# Redesigning a nanobody against an ArsR-type protein

The target is a bacterial HTH arsR-type domain-containing protein.

Target sequence: MRAFDVLGDPVRRRILELLAEGERTSGAVTEVITAEFGISQPAVSQHLRVLRDTGFATVRAEGTRRLYAVDAAPLREVDAWLDRFRTR

Starting nanobody, numbered sequentially along the chain: QVQLQESGGGLVQAGGSLRLSCAASGRTFGRYAFGWFRQAPGKEREFVATIEWDGGTTYYTDSVKGRFTISRDNAKNTVYLQMNSLKPDDTAVYYCAAKLAFLTSISNERLYIYWGQGTQVTVSS

In silico complex, binder last:
């Protein structure tokens, strides 16, 4: 999935902002996103899957917890695209 | 996109000074904030300093405040780290890194998407 398609969704943008503040469990992300957007827990889980599959988020195990963290690597695609619009 | 190349590392006695340079190629400076990170042997890489896209706002980790100064020269597309009053604990490989300026977190290395190869700084006692 292209980075622009991922970032076009306001829920996914908000999840990335939360993860940029620090690592969070899926439950912590879900609590905020369901309260702010009124979407279901499975819908939040699907957004997290998209972010993981596209490289925008990574997951690590810490004991029994799974911690999501933001990864900015896919933004290289956006940055490369912006190069086309720069002035000399 | 930008490529980063550090220089200026070396061996220096405690109390001495060293200036690191980071040459950025292929980009307008205004799209990036730049940072320095360092990694001592056997330790995780840590944030040292960041300079925002406009050159007016800088941030430092506590252990280097007052001793290190980050700056940028837009005409030369170069970022500097002036390191004074060096201590043996400053021994590390120093990395220059760039992130897109609109990303607000300054110390989260996962937000820096371009990295140099690193330059070794060794401070002898």
């Amino acid at each position: 999935m292209r980075a622009f398609d991922v970032l076009g969704d306001p829920v996914r943008r908000r999840i990335l902002e939360l993860l940029a503040e620090g690592e969070r469990t899926s439950g912590a992300v879900t609590e905020v996103i369901t309260a702010e957007f009124g979407i279901s827990q499975p819908a939040v889980s699907q957004h997290l899957r998209v972010l993981r599959d596209t490289g925008f988020a990574t997951v690590r195990a810490e004991g029994t917890r799974r911690l999501y963290a933001v990864d900015a690597a896919p933004l290289r695609e956006v940055d490369a695209w912006l190069d086309r619009f720069r002035t000399r | 996109q930008v490529q980063l190349q550090e220089s200026g590392g070396g061996l220096v006695q405690a109390g001495g000074s060293l200036r690191l340079s980071c040459a950025a190629s292929g980009r307008t400076f205004g799209r990036y904030a730049f940072g320095w990170f360092r990694q001592a042997p056997g330790k995780e890489r840590e944030f040292v300093a960041t300079i925002e896209w406009d050159g007016g706002t800088t941030y430092y980790t506590d252990s280097v405040k007052g001793r290190f100064t980050i700056s940028r020269d837009n005409a030369k597309n170069t970022v500097y780290l002036q390191m004074n009053s060096l201590k043996p604990d400053d021994t590390a490989v120093y990395y220059c890194a760039a992130k897109l300026a609109f990303l607000t977190s300054i110390s989260n290395e996962r937000l820096y998407i371009y990295w140099g190869q690193g330059t070794q700084v060794t401070v002898s006692s």

All structures and binding effects described here are computed predictions, not measurements.

## Design 1: L103F

Binder residue L103, in the CDR3 loop, rests against L75 on a target helix. When L103F is modeled, the complex is less stable, so the starting sequence remains the working design.

The phenylalanine reaches target A20 and A72 as well as L75. Elsewhere, however, binder R31, L100 and I113 lose their respective contacts with target L82, D79 and L75. The larger ring may be making room for itself at the expense of the surrounding interface.

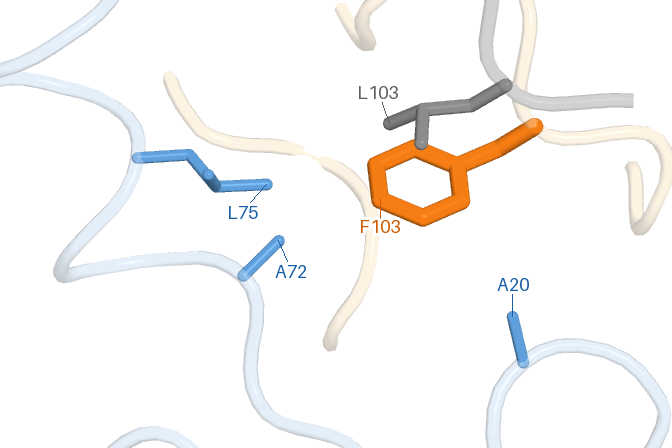
L103F beside target A20, A72 and L75, with the old side chain in gray, the new one in orange and target residues in blue. These views use one predicted model apiece and draw its polar contacts as dashes; some don't hold up in repeat predictions, and the text doesn't count them.

## Design 2: N108D/I113D

In CDR3, N108 only grazes target A20 and V70, whereas I113 nestles against target A72, L75 and R76 and hydrogen-bonds to R76 through its backbone. Predicted binding for N108D/I113D shows a large loss relative to the working design.

No reliable pose emerges. Placing a short, charged side chain where isoleucine covers a largely nonpolar patch is a plausible cause, but the two swaps cannot be separated.

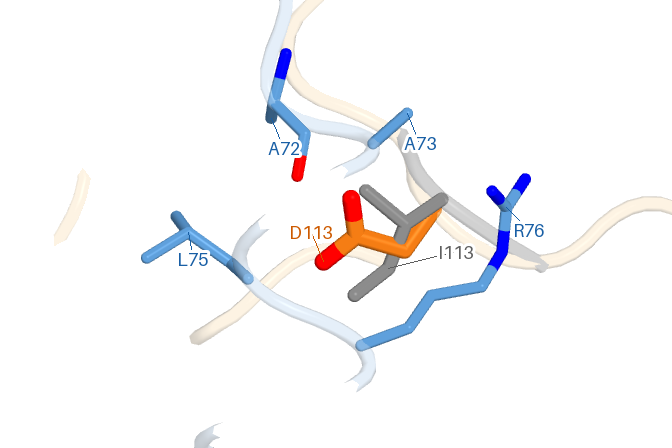
I113D laid onto the earlier pose, near target A72, A73, L75 and R76.

## Design 3: R27I/L103Y

R27, in CDR1, lies near target R86, which shares its positive charge, and binder L103 touches target L75. What R27I/L103Y does is sharply reduce predicted binding.

The variant cannot be placed with confidence. Removing a charge repulsion might be expected to help, but any such benefit is apparently outweighed, perhaps by the bulky, polar-tipped tyrosine or by the loss of another role of R27.

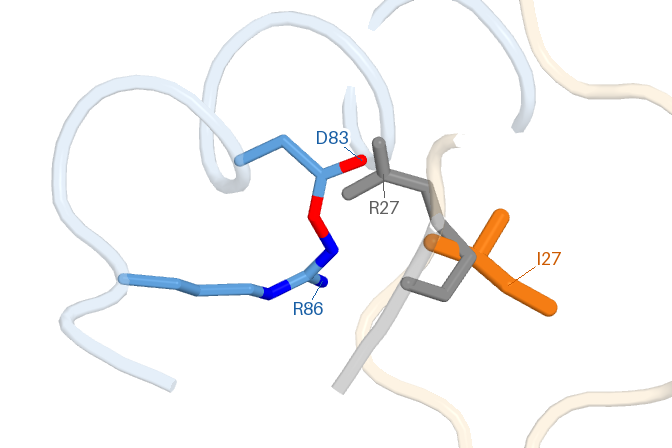
R27I with target D83 and R86.

## Design 4: Y32F/R110G

Y32, in CDR1, touches target D79 and hydrogen-bonds to it. R110, in CDR3, engages the target through a hydrogen bond to T58, packing with V70, a salt bridge to D71 and a backbone-to-backbone hydrogen bond with A72. The Y32F/R110G variant is predicted to bind worse.

Its pose is uncertain. Phenylalanine lacks the tyrosine hydroxyl, while glycine removes an entire side chain and makes a backbone more flexible, so either swap could be responsible.

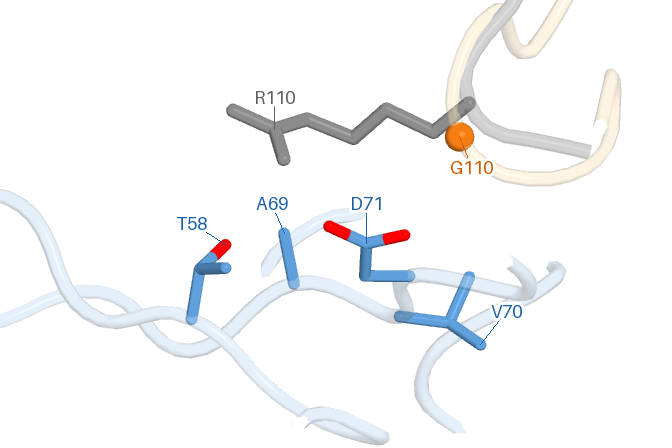
R110G with target T58, A69, V70 and D71.

## Design 5: Y32F

Here Y32F is made alone, keeping the ring that lies against target D79 while removing the hydroxyl that bonds to it. The call for this swap is that predicted binding is down.

Again there is no dependable pose, but the comparison is clean because the side chains differ only by the hydroxyl. Its hydrogen bond to the target carboxylate probably matters, and Y32 stays.

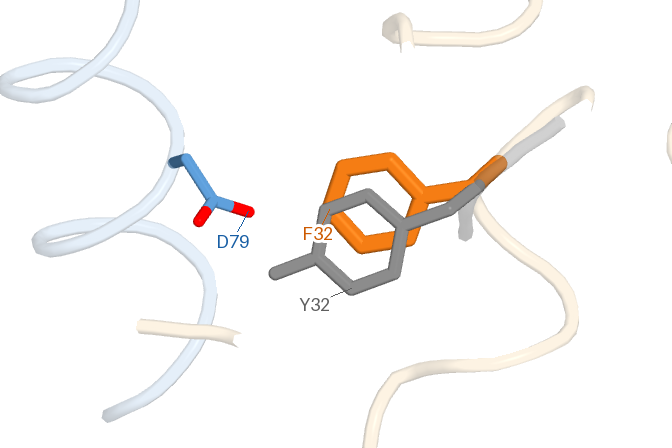
Y32F beside target D79.

## Design 6: S105V

S105, in CDR3, makes only glancing contact with target A20. When S105V is modeled, the complex is stabilized, and this variant becomes the working design.

Valine settles against target A20. Binder L111 now reaches A20 too, and binder T28 meets target R86, although the salt bridge from binder R110 to target D71 is lost. A compact nonpolar side chain likely suits the alanine methyl group better than serine does, and that salt bridge appears dispensable.

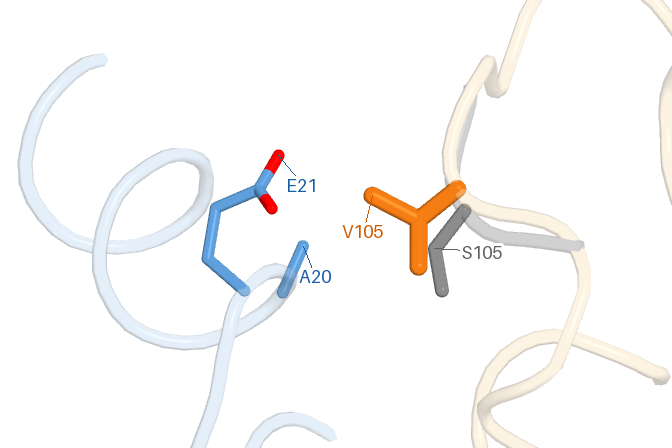
S105V with target A20 and E21.

## Design 7: V105K

The newly introduced binder V105, which sits against target A20, is swapped for lysine. Computed binding for V105K shows a loss relative to the working design.

Lysine merely brushes target A20 and E21, forming no salt bridge with the glutamate. A nearby opposite charge seems to be a poor substitute for the close nonpolar fit of valine, which is retained.

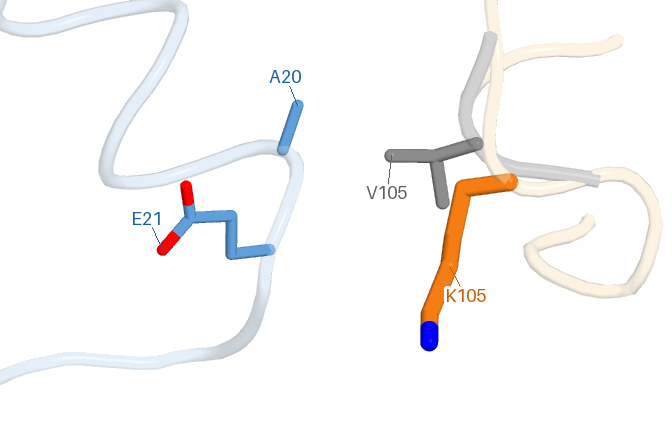
V105K with target A20 and E21.

## Design 8: Y114D

Y114, at the end of CDR3, lies across target R76 and D79 and hydrogen-bonds to D79. The effect of Y114D is to reduce predicted binding greatly.

No trustworthy pose is found, so the explanation rests on chemistry. Aspartate gives up the broad aromatic surface and would put a negative charge near target D79, probably replacing a hydrogen bond with repulsion.

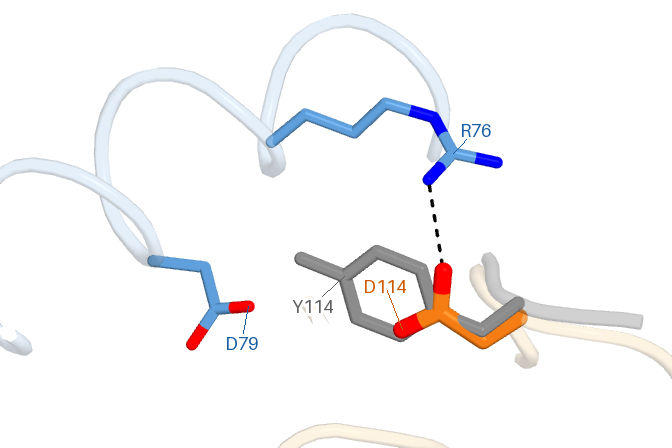
Y114D with target R76 and D79.

## Design 9: L103F/S107N

Binder L103 touches target L75, while S107, also in CDR3, has no lasting contact with the target. Built on the design carrying V105, the L103F/S107N variant is predicted to bind better, and both swaps enter the working design.

F103 now contacts target L16, A20, V70 and L75. Binder V105 also reaches target E21, binder L100 loses target L75, and N107 remains out of steady contact. L103F was unfavorable in design 1, so its effect may depend on its neighbors: V105, N107 or both could shape the loop to seat the ring differently. Neither new swap can be credited alone.

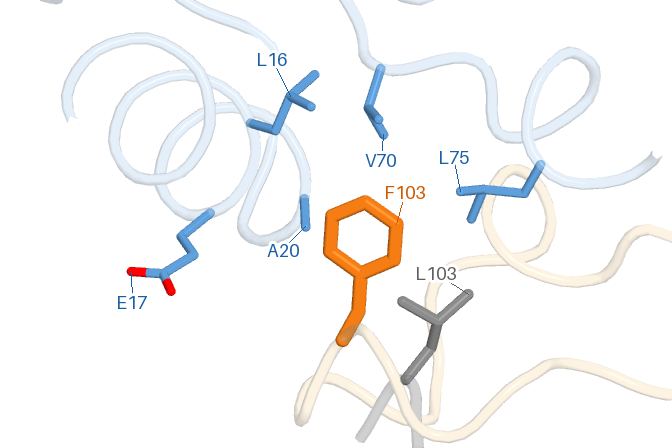
L103F among target L16, E17, A20, V70 and L75.

## Design 10: V105M/I113E

Binder V105 contacts target A20 and E21, and binder I113 covers target A72, L75 and R76. The call for V105M/I113E is that predicted binding is far down.

The modeled complex has no reliable arrangement. As in design 2, an acid at position 113 accompanies a large loss, suggesting that nearby target R76 does not make this site hospitable to negative charge. The longer methionine may also contribute.

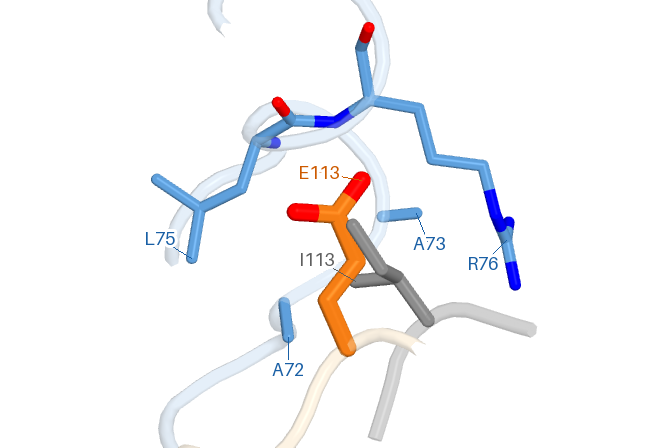
I113E with target A72, A73, L75 and R76.

## Design 11: F102L

F102, in CDR3, leans on target L7. When F102L is modeled, the stability of the complex is essentially unaffected, and the working design keeps F102.

Leucine contacts target L75 instead, while binder F103 loses touch with target V70 and L75. These neighboring hydrophobic side chains appear able to redistribute their contacts with little net effect.

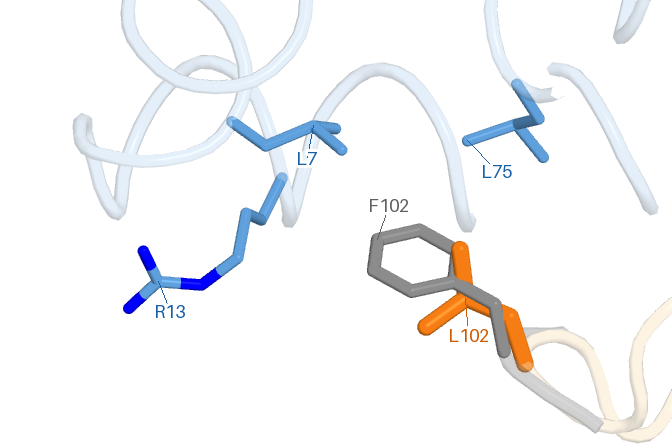
F102L with target L7, R13 and L75.

## Design 12: L111R

L111, in CDR3, fits against target A20 and V70. When binding is computed for L111R, the result is a large loss relative to the working design.

The variant has no well-defined pose. Arginine is long and charged, and neither an alanine nor a valine side chain can compensate it for shedding water. This position probably needs a nonpolar residue of moderate size.

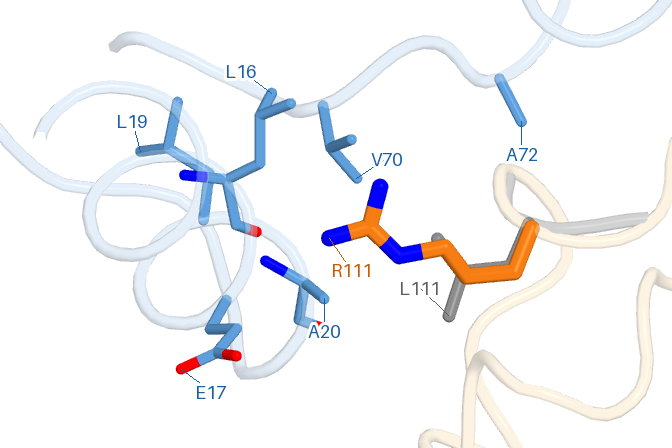
L111R laid onto the earlier pose, near target L16, E17, L19, A20, V70 and A72.

## Design 13: A101L

A101, in CDR3, makes no persistent contact with the target. What A101L does is boost predicted binding, so it joins the working design.

Leucine makes no steady target contact either. Binder L100 regains target L75 and binder F103 loses target V70, but these shifts do not clearly explain the gain. An indirect effect on loop shape is one possibility.

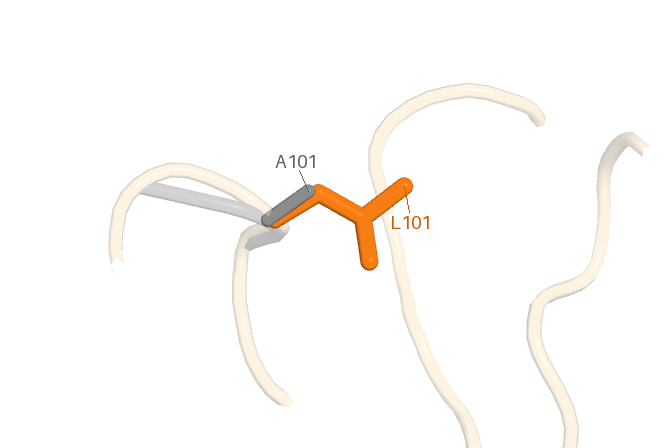
A101L, with no target residue close enough to be drawn.

## Design 14: F103L/I113R

Binder F103 now lies against target L16 and L75, and binder I113 still meets target A72, L75 and R76. The F103L/I113R variant is expected to bind far worse.

Its placement is unresolved. Arginine would bring positive charge onto a largely nonpolar patch beside target R76, while leucine may give up the ring's reach to target L16. The share due to each swap is unknown.

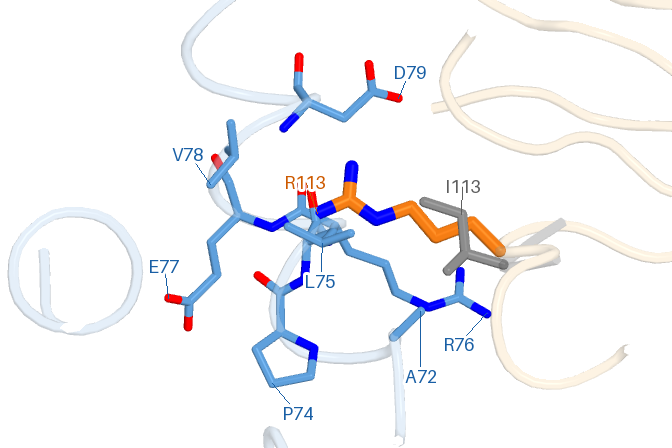
I113R laid onto the earlier pose, near target residues including A72, L75, R76 and D79.

## Design 15: F103S/Y114K

Both swaps replace binder aromatics: F103 contacts target L16 and L75, and Y114 contacts target R76 and D79. The call for F103S/Y114K is that predicted binding is steeply down.

Serine only skims target A20, and lysine sits near the like charge of target R76. Binder L100 and I113 lose target L75, and binder Q1 loses its backbone hydrogen bond to target D79. New contacts arise, including binder F102 with target L75 and the salt bridge from binder R110 to target D71, but they apparently cannot offset the lost packing and added repulsion.

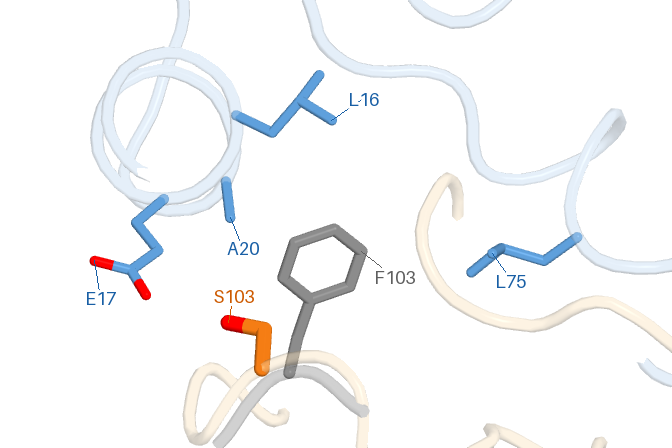
F103S with target L16, E17, A20 and L75.

## Design 16: F102L/F103P

Binder F102 touches target L7, and its neighbor F103 touches target L16 and L75. When F102L/F103P is modeled, the complex is strongly destabilized.

Neither new residue holds a target contact, although binder T28 and R110 gain hydrogen bonds to target D83 and T58, respectively. Because F102L alone was roughly neutral in an earlier background, proline is the likelier cause. It removes the aromatic ring and restricts the loop backbone.

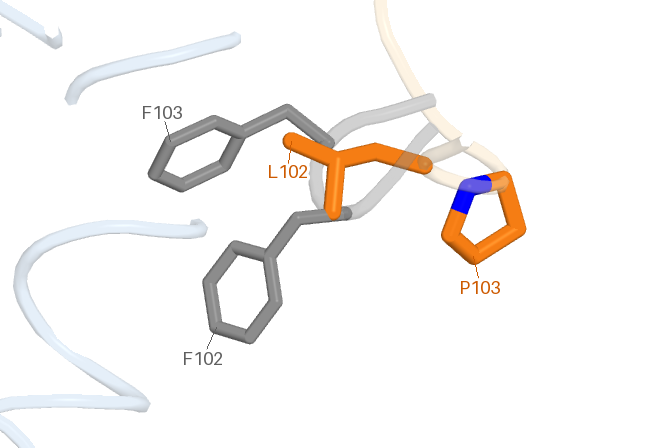
F102L/F103P with the old binder laid onto the new pose and no target residue close enough to be drawn.

## Design 17: E109P

E109, in CDR3, has no consistent partner on the target. Predicted binding for E109P is on a par with the working design, which keeps E109.

Proline likewise makes no steady contact. Binder R110 gains a hydrogen bond to target T58, while binder F102 loses target L7. The loop seems to tolerate proline here, where no side-chain packing with the target is directly removed.

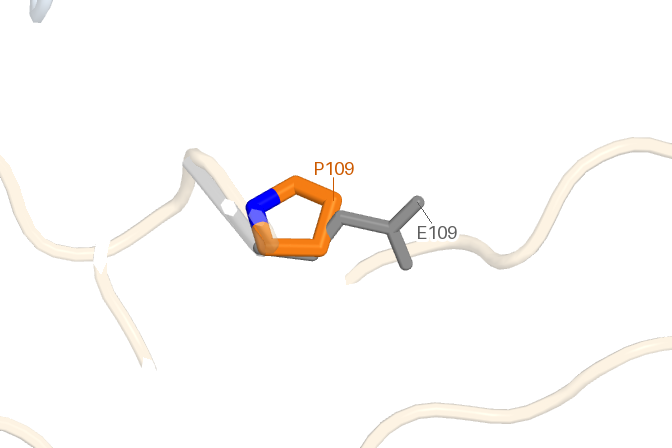
E109P, with no target residue close enough to be drawn.

## Design 18: I113T

Binder I113, which lies against target A72, L75 and R76, is swapped for the smaller, similarly branched threonine. What I113T does is reduce predicted binding, so isoleucine stays.

Threonine keeps the contact and backbone hydrogen bond with target R76 and adds a hydrogen bond to the backbone of target A72, but it loses the packing with A72 and L75. This isolated swap suggests that nonpolar coverage is worth more here than an extra polar bond, consistent with the losses in designs carrying aspartate, glutamate or arginine at this position.

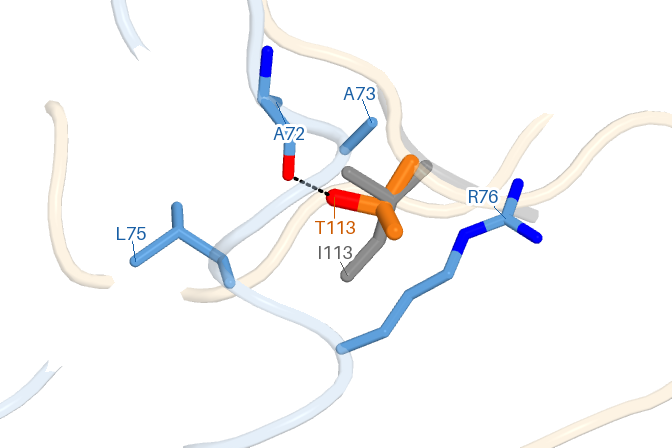
I113T with target A72, A73, L75 and R76.

## The resulting nanobody

The best overall is design 13, which carries A101L/L103F/S105V/S107N. It is predicted to bind far better than the starting nanobody, and its interface is modeled with confidence.

Final sequence: QVQLQESGGGLVQAGGSLRLSCAASGRTFGRYAFGWFRQAPGKEREFVATIEWDGGTTYYTDSVKGRFTISRDNAKNTVYLQMNSLKPDDTAVYYCAAKLLFFTVINNERLYIYWGQGTQVTVSS

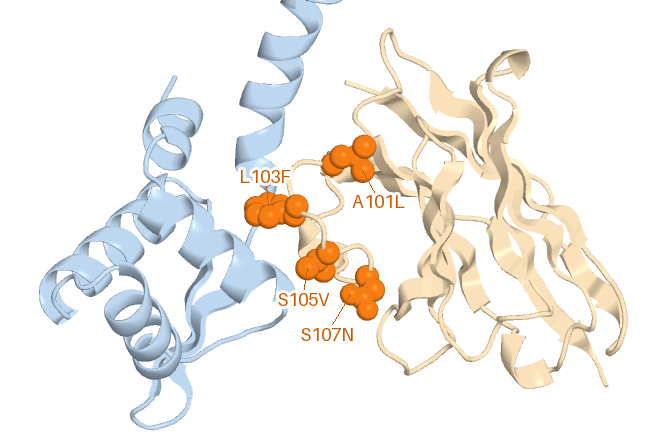
The final complex, with the target in pale blue, the binder in pale orange and the side chains changed by A101L/L103F/S105V/S107N as orange spheres.

## What this target wants from a binder

The predictions favor a hydrophobic CDR3 surface over target L16, A20, V70, A72 and L75. On the binder, that means a compact valine at 105, leucine at 111 and isoleucine at 113, with L100 also covering target L75. Phenylalanine at 103 is favored in the company of V105 and N107, though not in the starting loop. Leucine at 101 helps without steady target contact, while position 102 accepts leucine and 109 accepts proline.

Beside this patch, the predictions favor hydrogen-bond donors facing the target's acidic D79 and D83. Binder Y32 and Y114 both bond to D79 and are best kept as tyrosines. Binder R31 forms salt bridges to both acids and the Q1 backbone bonds to them, although neither position is varied here.

The predictions argue against charge at binder positions 105, 111, 113 and 114, against removing the Y32 hydroxyl, and against serine or proline at 103, with the caution that several of these lessons come from paired swaps. Over the nonpolar patch, they favor preserving close hydrophobic packing rather than trading it for a hydrogen bond or a possible salt bridge.